# Antibody changes at the RimO TRAM domain interface

The target is the TRAM domain of ribosomal protein uS12 methylthiotransferase RimO from Kineococcus radiotolerans.

Target sequence: EERLGEVVEVLVESVVDEDGDPHVVGRAAHQGPDVDGETELDLPAGFVVHVGDLVTARVTGVAGADLLAEPLV

Starting antibody Fv, numbered sequentially along each chain: VH: EVQLVESGGGLVKPGGSLRLSCAASGYTFLFDSIHWVRQAPGKGLEWIGYILTSLGETHYNEKFKTRFTISVDKAKNSAYLQMNSLRAEDTAVYYCTRSKHRRLYLKYWGQGTLVTVSS VL: DIQMTQSPSSLSASVGDRVTITCRASEDISDLLAWYQQKPGKVPKLLIYDASNLRTGVPSRFSGTGSGTDYTLTISSLQPEDVATYFCQQTYDSSVTFGQGTKLEIK

The two are predicted to dock like this:
């Protein structure tokens, strides 16, 4: 997909930790609420985020309108 | 609640093929992994591989890579294990399990399906 | 490939005993280790993740410690329902490797 490898800024909208399975979802600048896809952040161990954080990330997966990205830091 | 149900096990002769199914239901994350793990009678757990359900990417234990193929049908929320050139040592209970992408802790397990390879 | 070696392969202990099971990785796995319990006739159950974090609903008598290549599962006071085979599992290299298992019985 064209977005693989792209650097995006992700606004974190939800953080759920299910027994070591963090689920961090937000939106990149091109993703509108409830219409476009979402971006899930694939966080390394010890990387802490909160709702409202803006995280710079590289796209590592695409499924339809949804993105998977990992933080650059 | 996440639930996983395996099916397709049974008796098969050496050299034969068998396809196992894993039907998933309940809550899911955007990017999940479905794994296959087997356990021969009285033995330990042996990981076969996984598939990233949204991306289709697979990763295998090298032991199985040439004979076993993992696939997914996203419309049916199901994963499959195709097993070819079966041998007696492939006799085992086969489990599907689910983890979040890159956090490969196997939190959700199906009940298992028995595959018996015998003449 | 990362290999996981458990010790002992089996043990018997009395109710109330402190039980320890060890798991050694062939290389540093940076705490990316889980422990599973499999009771007779049942499917495996995740107990501990990231070496030391107890899964919700697991009794507090279970604990995990260790780092690097050496990890330990401890049951502080063995109960009859803890009869099971215990497996460690690494995922440092984006794959899954189980130890060979430790069978725990009550004397």
């Amino acid at each position: 997909e064209e977005r693989l490898g792209e650097v995006v800024e992700v606004l974190v909208e939800s953080v759920v930790d299910e027994d070591g399975d963090p689920h961090v979802v937000g939106r990149a600048a091109h993703q509108g609420p409830d219409v476009d896809g979402e971006t899930e952040l694939d966080l390394p161990a010890g990387f802490v985020v909160h709702v409202g954080d803006l995280v710079t990330a590289r796209v590592t997966g695409v499924a339809g309108a949804d993105l998977l990205a990992e933080p650059l830091v | 609640e996440v639930q996983l149900v395996e099916s397709g096990g049974g008796l098969v002769k050496p050299g034969g093929s068998l396809r196992l199914s894993c039907a998933a239901s309940g809550y899911t994350f955007l990017f999940d992994s479905i794994h296959w793990v087997r356990q021969a009678p009285g033995k330990g757990l042996e990981w076969i591989g996984y598939i990233l359900t949204s991306l289709g990417e697979t990763h295998y234990n090298e032991k199985f890579k040439t004979r076993f193929t993992i696939s997914v049908d996203k419309a049916k929320n199901s994963a499959y294990l195709q097993m070819n050139s079966l041998r007696a040592e492939d006799t085992a209970v086969y489990y599907c399990t689910r983890s979040k992408h890159r956090r490969l802790y196997l939190k959700y397990w199906g009940q298992g399906t028995l595959v018996t390879v015998s003449s | 490939d990362i290999q996981m070696t458990q010790s002992p392969s089996s043990l018997s202990a009395s109710v109330g005993d402190r039980v320890t099971i060890t798991c050694r990785a062939s290389e540093d796995i940076s705490d990316l280790l889980a422990w599973y319990q499999q009771k007779p006739g049942k499917v495996p159950k995740l107990l501990i993740y990231d070496a030391s974090n107890l899964r919700t609903g697991v009794p507090s008598r279970f604990s995990g410690t260790g780092s690097g290549t050496d990890y330990t599962l401890t049951i502080s006071s063995l109960q009859p329902e803890d009869v099971a085979t215990y497996f460690c599992q690494q995922t440092y290299d984006s794959s899954v490797t189980f130890g060979q298992g430790t069978k725990l019985e009550i004397k």

Every structure and binding effect described here is predicted by computation, not measured.

## 1. Heavy Arg102Asn

True or false: heavy Arg102Asn, in CDR-H3, boosts predicted affinity.

Result: True, predicted affinity goes up. Heavy Arg102 forms a salt bridge with target Asp42, whereas asparagine has no lasting contact. The antibody repositions, however, gaining salt bridges from heavy Lys74 to target Asp66 and heavy Lys100 to target Asp21, plus a hydrogen bond from heavy Arg98 to target His23. These may outweigh the loss. This variant becomes the baseline, the design that subsequent changes build on and are compared with.

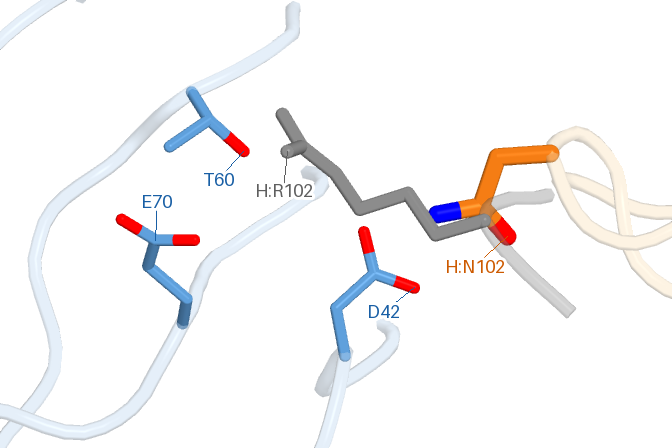
Heavy Arg102Asn, with the old side chain gray, the new one orange, and target Asp42, Thr60 and Glu70 blue. These views use one predicted model apiece and draw its polar contacts as dashes; only those that persist from model to model count as bonds in the text.

## 2. Heavy Tyr105Leu

In which direction does heavy Tyr105Leu, in CDR-H3, shift predicted affinity?

Result: Neither; predicted affinity is about unchanged. Leucine rests against target Gly20, where tyrosine has no consistent partner. As the pose adjusts, heavy Lys100 gains a salt bridge to target Glu40, but heavy Lys74 loses its bridge to target Asp66. Gains and losses appear to cancel, and the baseline stays.

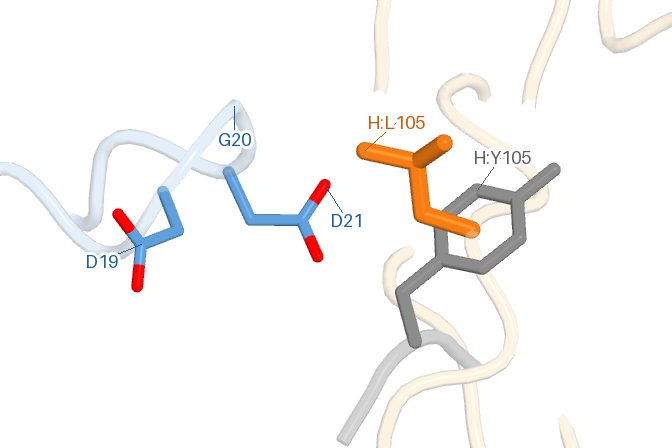
Heavy Tyr105Leu beside target Asp19, Gly20 and Asp21.

## 3. Heavy Leu30His

With heavy Leu30His in CDR-H1, would the antibody be expected to hold the target more firmly?

Result: No, less firmly, according to the prediction. Heavy Leu30 lies against target Val25, Glu38, Glu40 and Asp66. With histidine, the antibody cannot be placed reliably, so new contacts are unknown. A polar ring may fit this spot less well than leucine, which is retained.

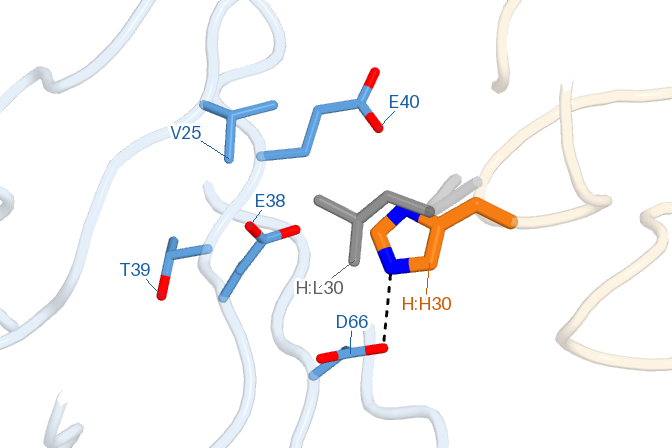
Heavy Leu30His among target Val25, Glu38, Glu40 and Asp66.

## 4. Heavy Phe31Arg/His101Tyr

True or false: heavy Phe31Arg/His101Tyr, spanning CDR-H1 and CDR-H3, raises predicted affinity.

Result: False; predicted affinity falls sharply. Heavy Phe31 nestles among target Glu40, Val62, Ala63, Asp66, Leu67 and Leu68, with a backbone hydrogen bond to that glutamate. Heavy His101 also meets target Leu68. The variant has no dependable pose and is dropped. Arginine may suit this largely nonpolar patch poorly, but the paired changes cannot be separated.

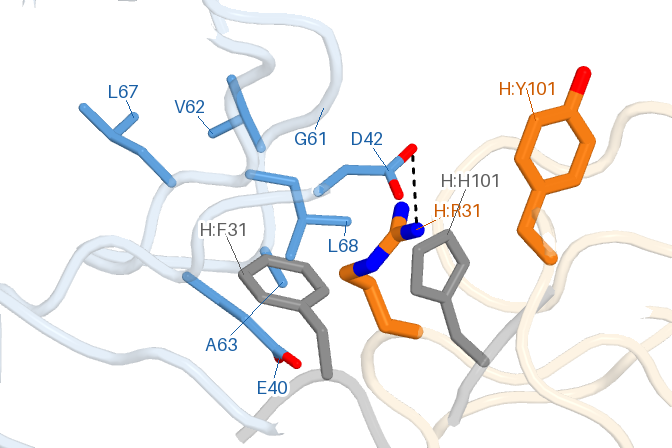
Heavy Phe31Arg/His101Tyr with target Glu40, Asp42, Val62 and Leu68.

## 5. Heavy His101Gln/light Arg55Asn

Which way does predicted affinity move with heavy His101Gln/light Arg55Asn?

Result: Neither way; it is predicted to stay about level. Heavy Gln101 only grazes target Leu68, which histidine lies against. In CDR-L2, light Asn55 gives up arginine's salt bridge and scarcely reaches target Asp19. Neither original contact seems essential, although a new hydrogen bond from heavy Lys107 to the target Asp19 backbone may compensate. The baseline stands.

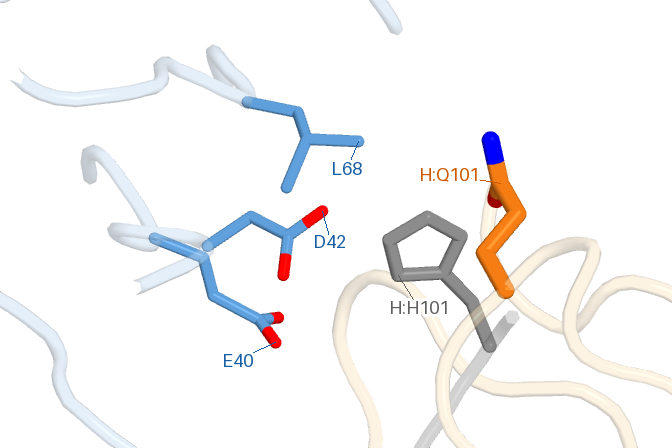
Heavy His101Gln near target Glu40, Asp42 and Leu68.

## 6. Heavy Phe31Tyr/Arg98Ser

Would heavy Phe31Tyr/Arg98Ser give a firmer predicted hold on the target?

Result: No, the predicted hold is far weaker. Tyrosine adds a hydroxyl to the ring beside target Val62, Ala63 and Leu68, while serine replaces the CDR-H3 arginine that hydrogen-bonds to target His23. No trustworthy pose emerges. Burying the hydroxyl, losing that bond, or both could be responsible, and neither change is kept.

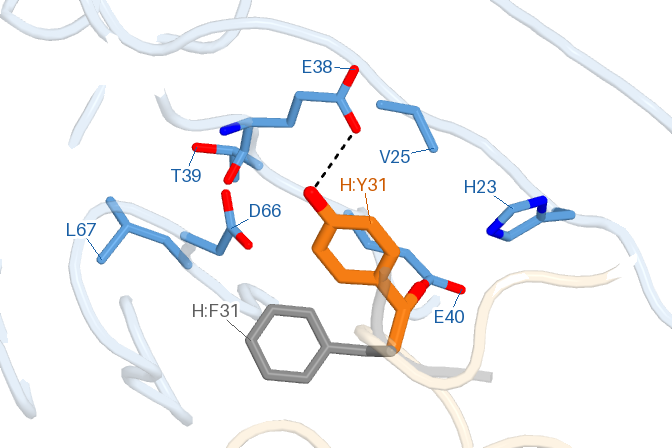
Heavy Phe31Tyr with target His23, Val25, Glu40, Asp66 and Leu67.

## 7. Heavy Phe31His

True or false: heavy Phe31His alone improves predicted affinity.

Result: False; predicted affinity drops steeply, and the antibody's placement becomes uncertain. Histidine keeps an aromatic ring but is smaller and more polar than phenylalanine. This isolated change suggests that the patch around target Val62, Ala63, Leu67 and Leu68 needs a hydrophobic partner. Heavy Phe31 stays.

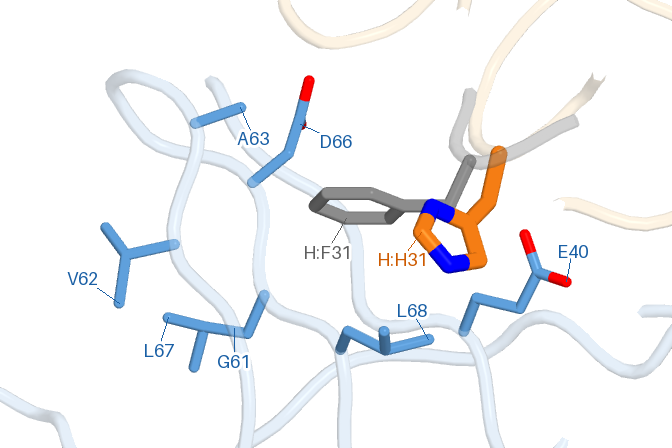
Heavy Phe31His, laid onto the earlier design's pose, with target Glu40, Val62, Ala63 and Leu68.

## 8. Light Thr56Ile

In which direction does light Thr56Ile, in CDR-L2, move predicted affinity?

Result: Neither; computed affinity is much the same. Threonine contacts target Asp19, and isoleucine reaches target Gly20 as well, while heavy Leu30 loses touch with target Glu38. Extra hydrocarbon probably offers little against this acidic loop. The baseline is unchanged.

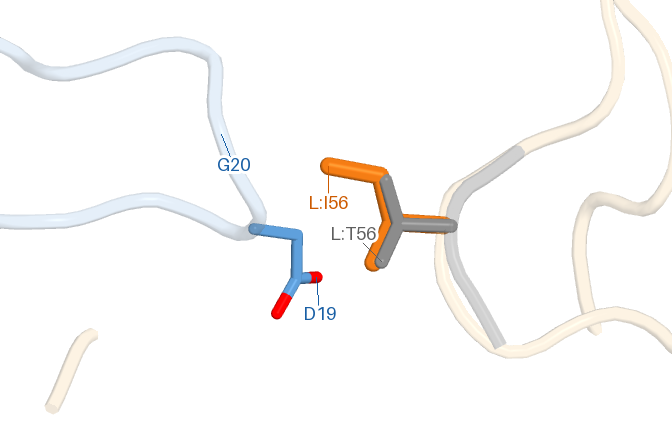
Light Thr56Ile beside target Asp19 and Gly20, with the old binder laid onto the new pose.

## 9. Heavy Phe31His/Ser99Asn

Would an antibody carrying heavy Phe31His/Ser99Asn be expected to grip more firmly?

Result: No, its predicted grip is much weaker. Heavy Ser99, in CDR-H3, has no stable target contact, and the variant's pose is too uncertain to assign any to asparagine. Heavy Phe31His alone already causes a large predicted loss, so the missing phenyl ring is probably explanation enough. The pair is discarded.

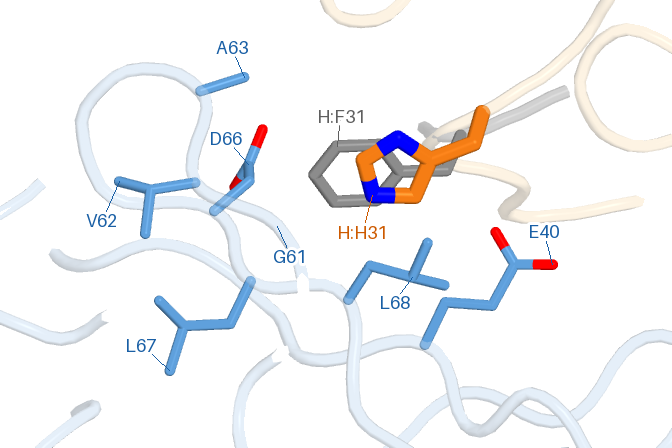
Heavy Phe31His among target Glu40, Val62, Ala63, Leu67 and Leu68.

## 10. Heavy Phe31Lys

True or false: heavy Phe31Lys increases predicted affinity.

Result: False; predicted affinity falls a long way. Lysine might in principle pair with target Glu40 or Asp66, but no reliable arrangement appears. Its flexible, charged side chain presumably cannot replace a flat ring against the neighboring nonpolar residues. The baseline keeps phenylalanine.

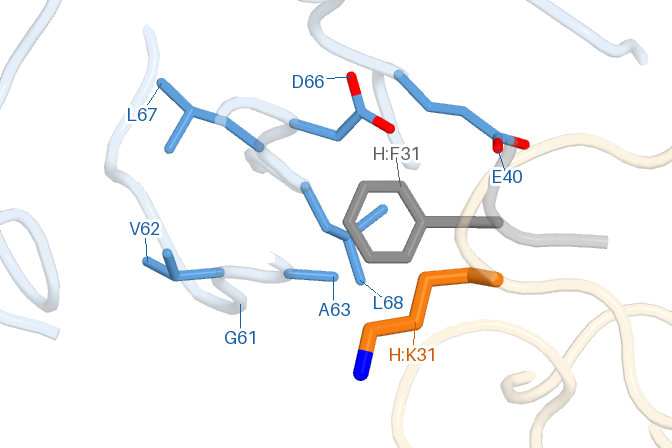
Heavy Phe31Lys with target Glu40, Ala63, Asp66 and Leu68.

## 11. Heavy Lys100Arg

Which way does heavy Lys100Arg, in CDR-H3, shift predicted affinity?

Result: Downward; affinity is predicted to drop. Heavy Lys100 forms a salt bridge with target Asp21 and a hydrogen bond to the target Pro22 backbone. Arginine preserves the charge, yet leaves the pose unresolved. Its broader tip may not fit where lysine's compact amino group does, and lysine is retained.

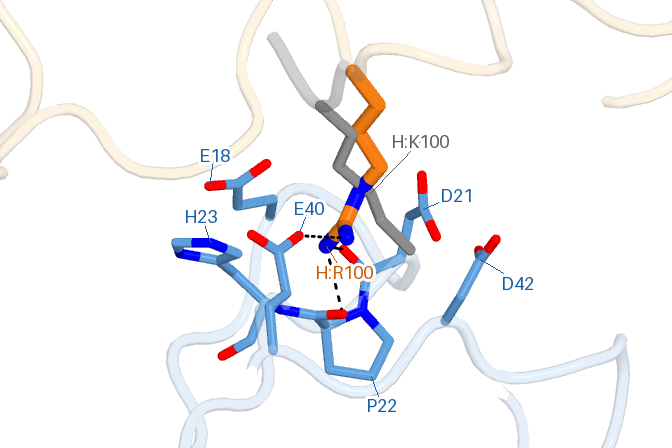
Heavy Lys100Arg near target Asp21, Pro22, His23 and Glu40.

## 12. Heavy Asp32Tyr/Tyr105Leu

With heavy Asp32Tyr/Tyr105Leu, would the modelled antibody hold on more firmly?

Result: Yes, far more firmly in the prediction, and this variant becomes the baseline. In CDR-H1, heavy Asp32 brushes target Glu40, whereas tyrosine brushes target His23. Heavy Leu105 again gains contact with target Gly20. The pose moves, drawing heavy Leu30 away from target Val25, Glu38 and Glu40. Heavy Ser54 now hydrogen-bonds to the target Thr60 backbone, and heavy Lys100 forms a salt bridge with target Glu40.

Because heavy Tyr105Leu alone makes little difference, heavy Asp32Tyr appears to matter, by itself or together with the leucine. Tyrosine makes so little contact that removing a negative charge near target Glu40 is a plausible reason.

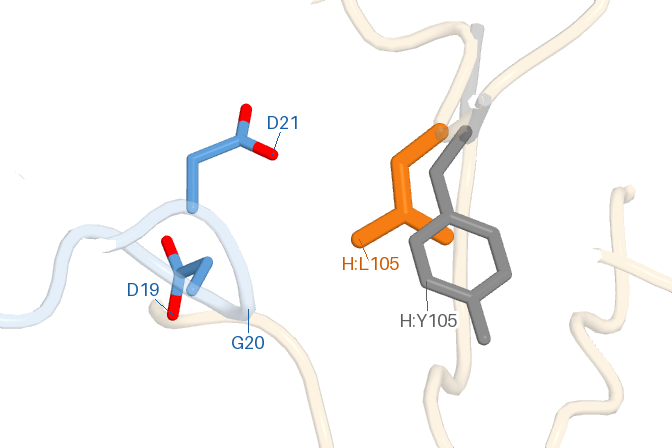
Heavy Tyr105Leu beside target Asp19, Gly20 and Asp21, with the old binder laid onto the new pose.

## 13. Heavy His101Arg/Asn102Tyr

True or false: heavy His101Arg/Asn102Tyr lifts predicted affinity.

Result: True, predicted affinity rises. Heavy His101 only skims target Asp42 and Leu68, while arginine forms a salt bridge with target Glu70. Heavy Tyr102 gives up asparagine's hydrogen bond to the target Asp42 backbone, but spreads across target Asp42, Leu43, Pro44 and Glu70 and hydrogen-bonds to that glutamate. Charge pairing and broader packing may both contribute. Both changes enter the baseline.

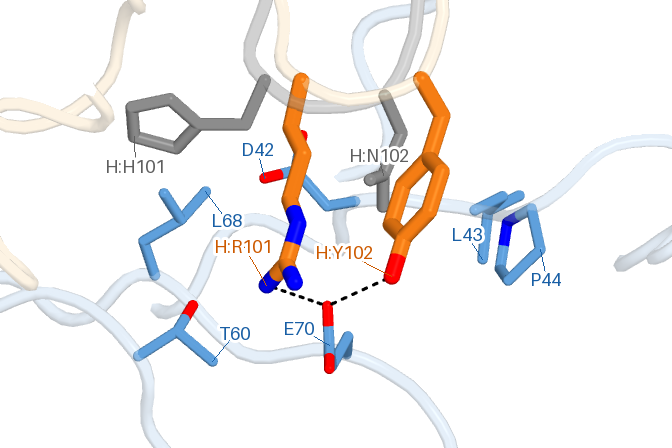
Heavy His101Arg/Asn102Tyr with target Asp42, Leu43, Pro44 and Glu70.

## 14. Heavy Phe31Ile/Leu105Phe

In which direction does heavy Phe31Ile/Leu105Phe take predicted affinity?

Result: Downward; the predicted loss is large. Heavy Phe31 covers target Gly61 through Ala63 and Asp66 through Leu68, but isoleucine meets only target Glu40 and Leu68. Heavy position 105 contacts target Gly20 with either side chain. The shrunken footprint at heavy position 31 is the likelier cause, though neither change is tested alone. The baseline stays.

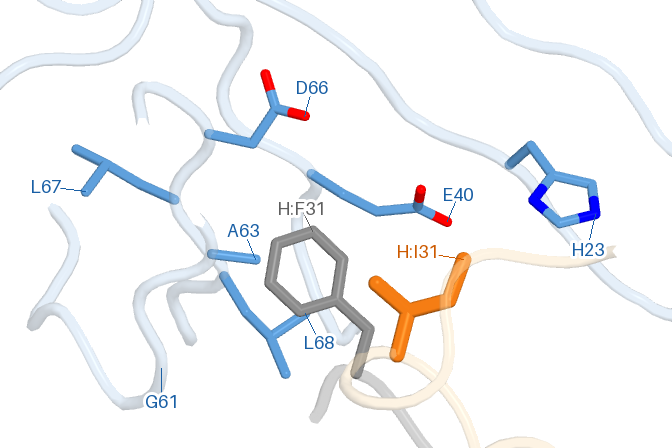
Heavy Phe31Ile among target Glu40, Gly61, Ala63, Asp66 and Leu68.

## 15. Light Tyr49Ile

Would the framework change light Tyr49Ile tighten the predicted hold?

Result: No, the predicted hold loosens. Light Tyr49 lies against target Asp19 and Gly20 and hydrogen-bonds to the latter's backbone. Isoleucine, shorter and lacking a hydroxyl, hardly reaches target Asp19. New contacts elsewhere, including a salt bridge from heavy Arg103 to target Asp21, apparently fail to compensate. Tyrosine is kept.

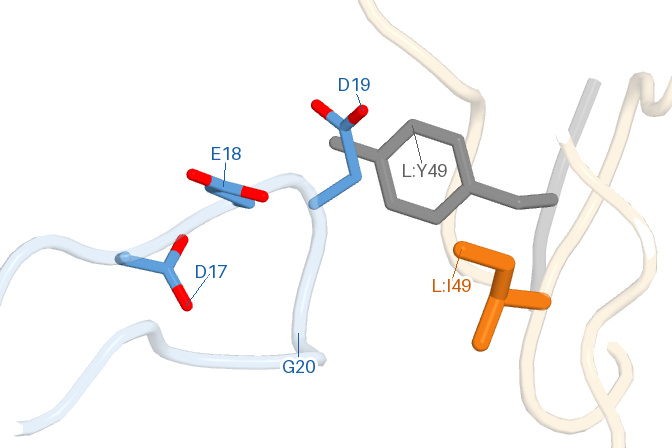
Light Tyr49Ile beside target Asp17, Glu18, Asp19 and Gly20.

## 16. Heavy Tyr32Asp/Tyr102Arg

True or false: heavy Tyr32Asp/Tyr102Arg strengthens predicted binding.

Result: False; predicted binding weakens greatly. Heavy Asp32 loses tyrosine's faint contact with target His23 and restores a negative charge facing an acidic target. Heavy Arg102 forms a salt bridge with target Glu70 but loses the ring's packing across target Asp42, Leu43 and Pro44. Heavy Phe31 also slips off target Asp66 and Leu67. Either change could contribute, and neither is carried forward.

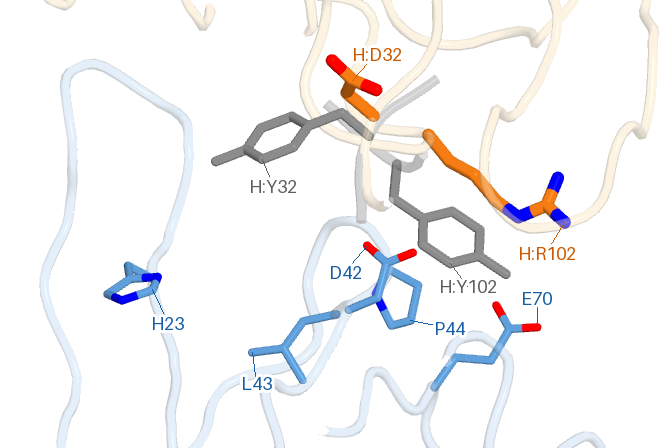
Heavy Tyr32Asp/Tyr102Arg with target His23, Asp42, Leu43, Pro44 and Glu70.

## 17. Heavy Lys107His/light Arg55His

Which way does heavy Lys107His/light Arg55His move predicted affinity?

Result: Neither way; expected affinity stays about the same. In CDR-H3, heavy His107 loses lysine's salt bridges to target Glu18 and Asp21, but keeps a hydrogen bond to the target Asp19 backbone and makes another to target Asp21. Light His55 touches target Asp19, as arginine does. Hydrogen bonding and packing seem able to stand in for charge here. The baseline remains.

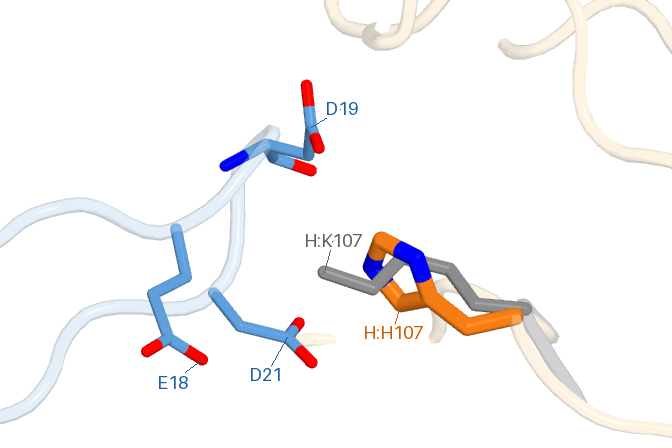
Heavy Lys107His near target Glu18, Asp19 and Asp21.

## 18. Heavy Lys100Tyr/Lys107His

Would the antibody be predicted to hold more firmly with heavy Lys100Tyr/Lys107His?

Result: No, far less firmly in the prediction. Heavy Tyr100 contacts target Asp21, Pro22 and His23, but replaces the salt bridge to target Glu40 with a hydrogen bond. Heavy Phe31 loses target Val62 and Ala63. Heavy His107 behaves as in variant 17, so the bulky tyrosine is the likelier cause, although removing both positive charges together may matter. The pair is dropped.

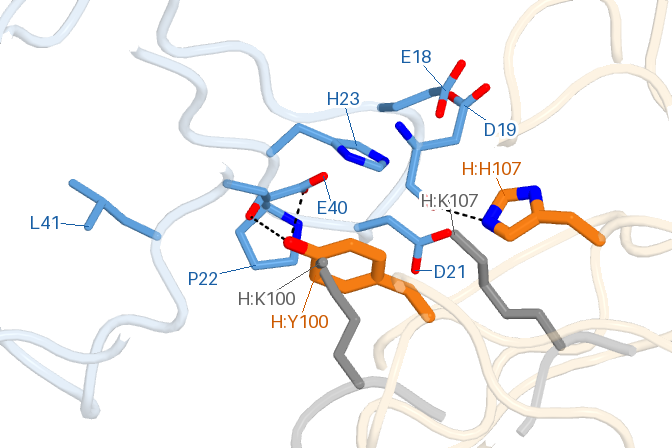
Heavy Lys100Tyr/Lys107His with target Glu18, Asp19, Asp21, Pro22, His23 and Glu40.

## The final design and what the target favors

The best design is variant 13, with a confidently modelled interface and far better predicted binding than the start. It carries heavy Asp32Tyr/His101Arg/Arg102Tyr/Tyr105Leu and an unchanged light chain.

Final sequence: VH: EVQLVESGGGLVKPGGSLRLSCAASGYTFLFYSIHWVRQAPGKGLEWIGYILTSLGETHYNEKFKTRFTISVDKAKNSAYLQMNSLRAEDTAVYYCTRSKRYRLLLKYWGQGTLVTVSS VL: DIQMTQSPSSLSASVGDRVTITCRASEDISDLLAWYQQKPGKVPKLLIYDASNLRTGVPSRFSGTGSGTDYTLTISSLQPEDVATYFCQQTYDSSVTFGQGTKLEIK

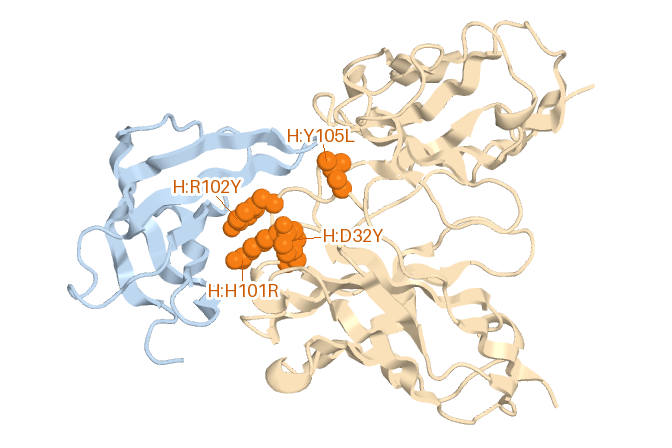
The whole final complex, with the target pale blue, the binder pale orange, and side chains that differ from the start as orange spheres.

The predictions most consistently favor phenylalanine at heavy position 31, against the patch around target Val62, Ala63, Leu67 and Leu68. Histidine and lysine each cause a large predicted loss there, as do paired changes involving arginine, tyrosine or isoleucine.

On the surrounding acidic surface, they favor lysine at heavy position 100, facing target Glu40, and the combination of heavy Arg101 and Tyr102, which engages target Glu70 and lays a ring across target Asp42 through Pro44. Around target Asp19 and Gly20, they favor light Tyr49 for its ring and hydroxyl, with heavy Lys107 supplying polar contacts and heavy Leu105 packing alongside. Heavy position 107 and light positions 55 and 56 show some tolerance for substitution.

The predictions argue against replacing heavy Phe31, enlarging heavy Lys100 or removing the ring of light Tyr49. Less directly, they also argue against an acidic side chain at heavy position 32, where tyrosine is favored.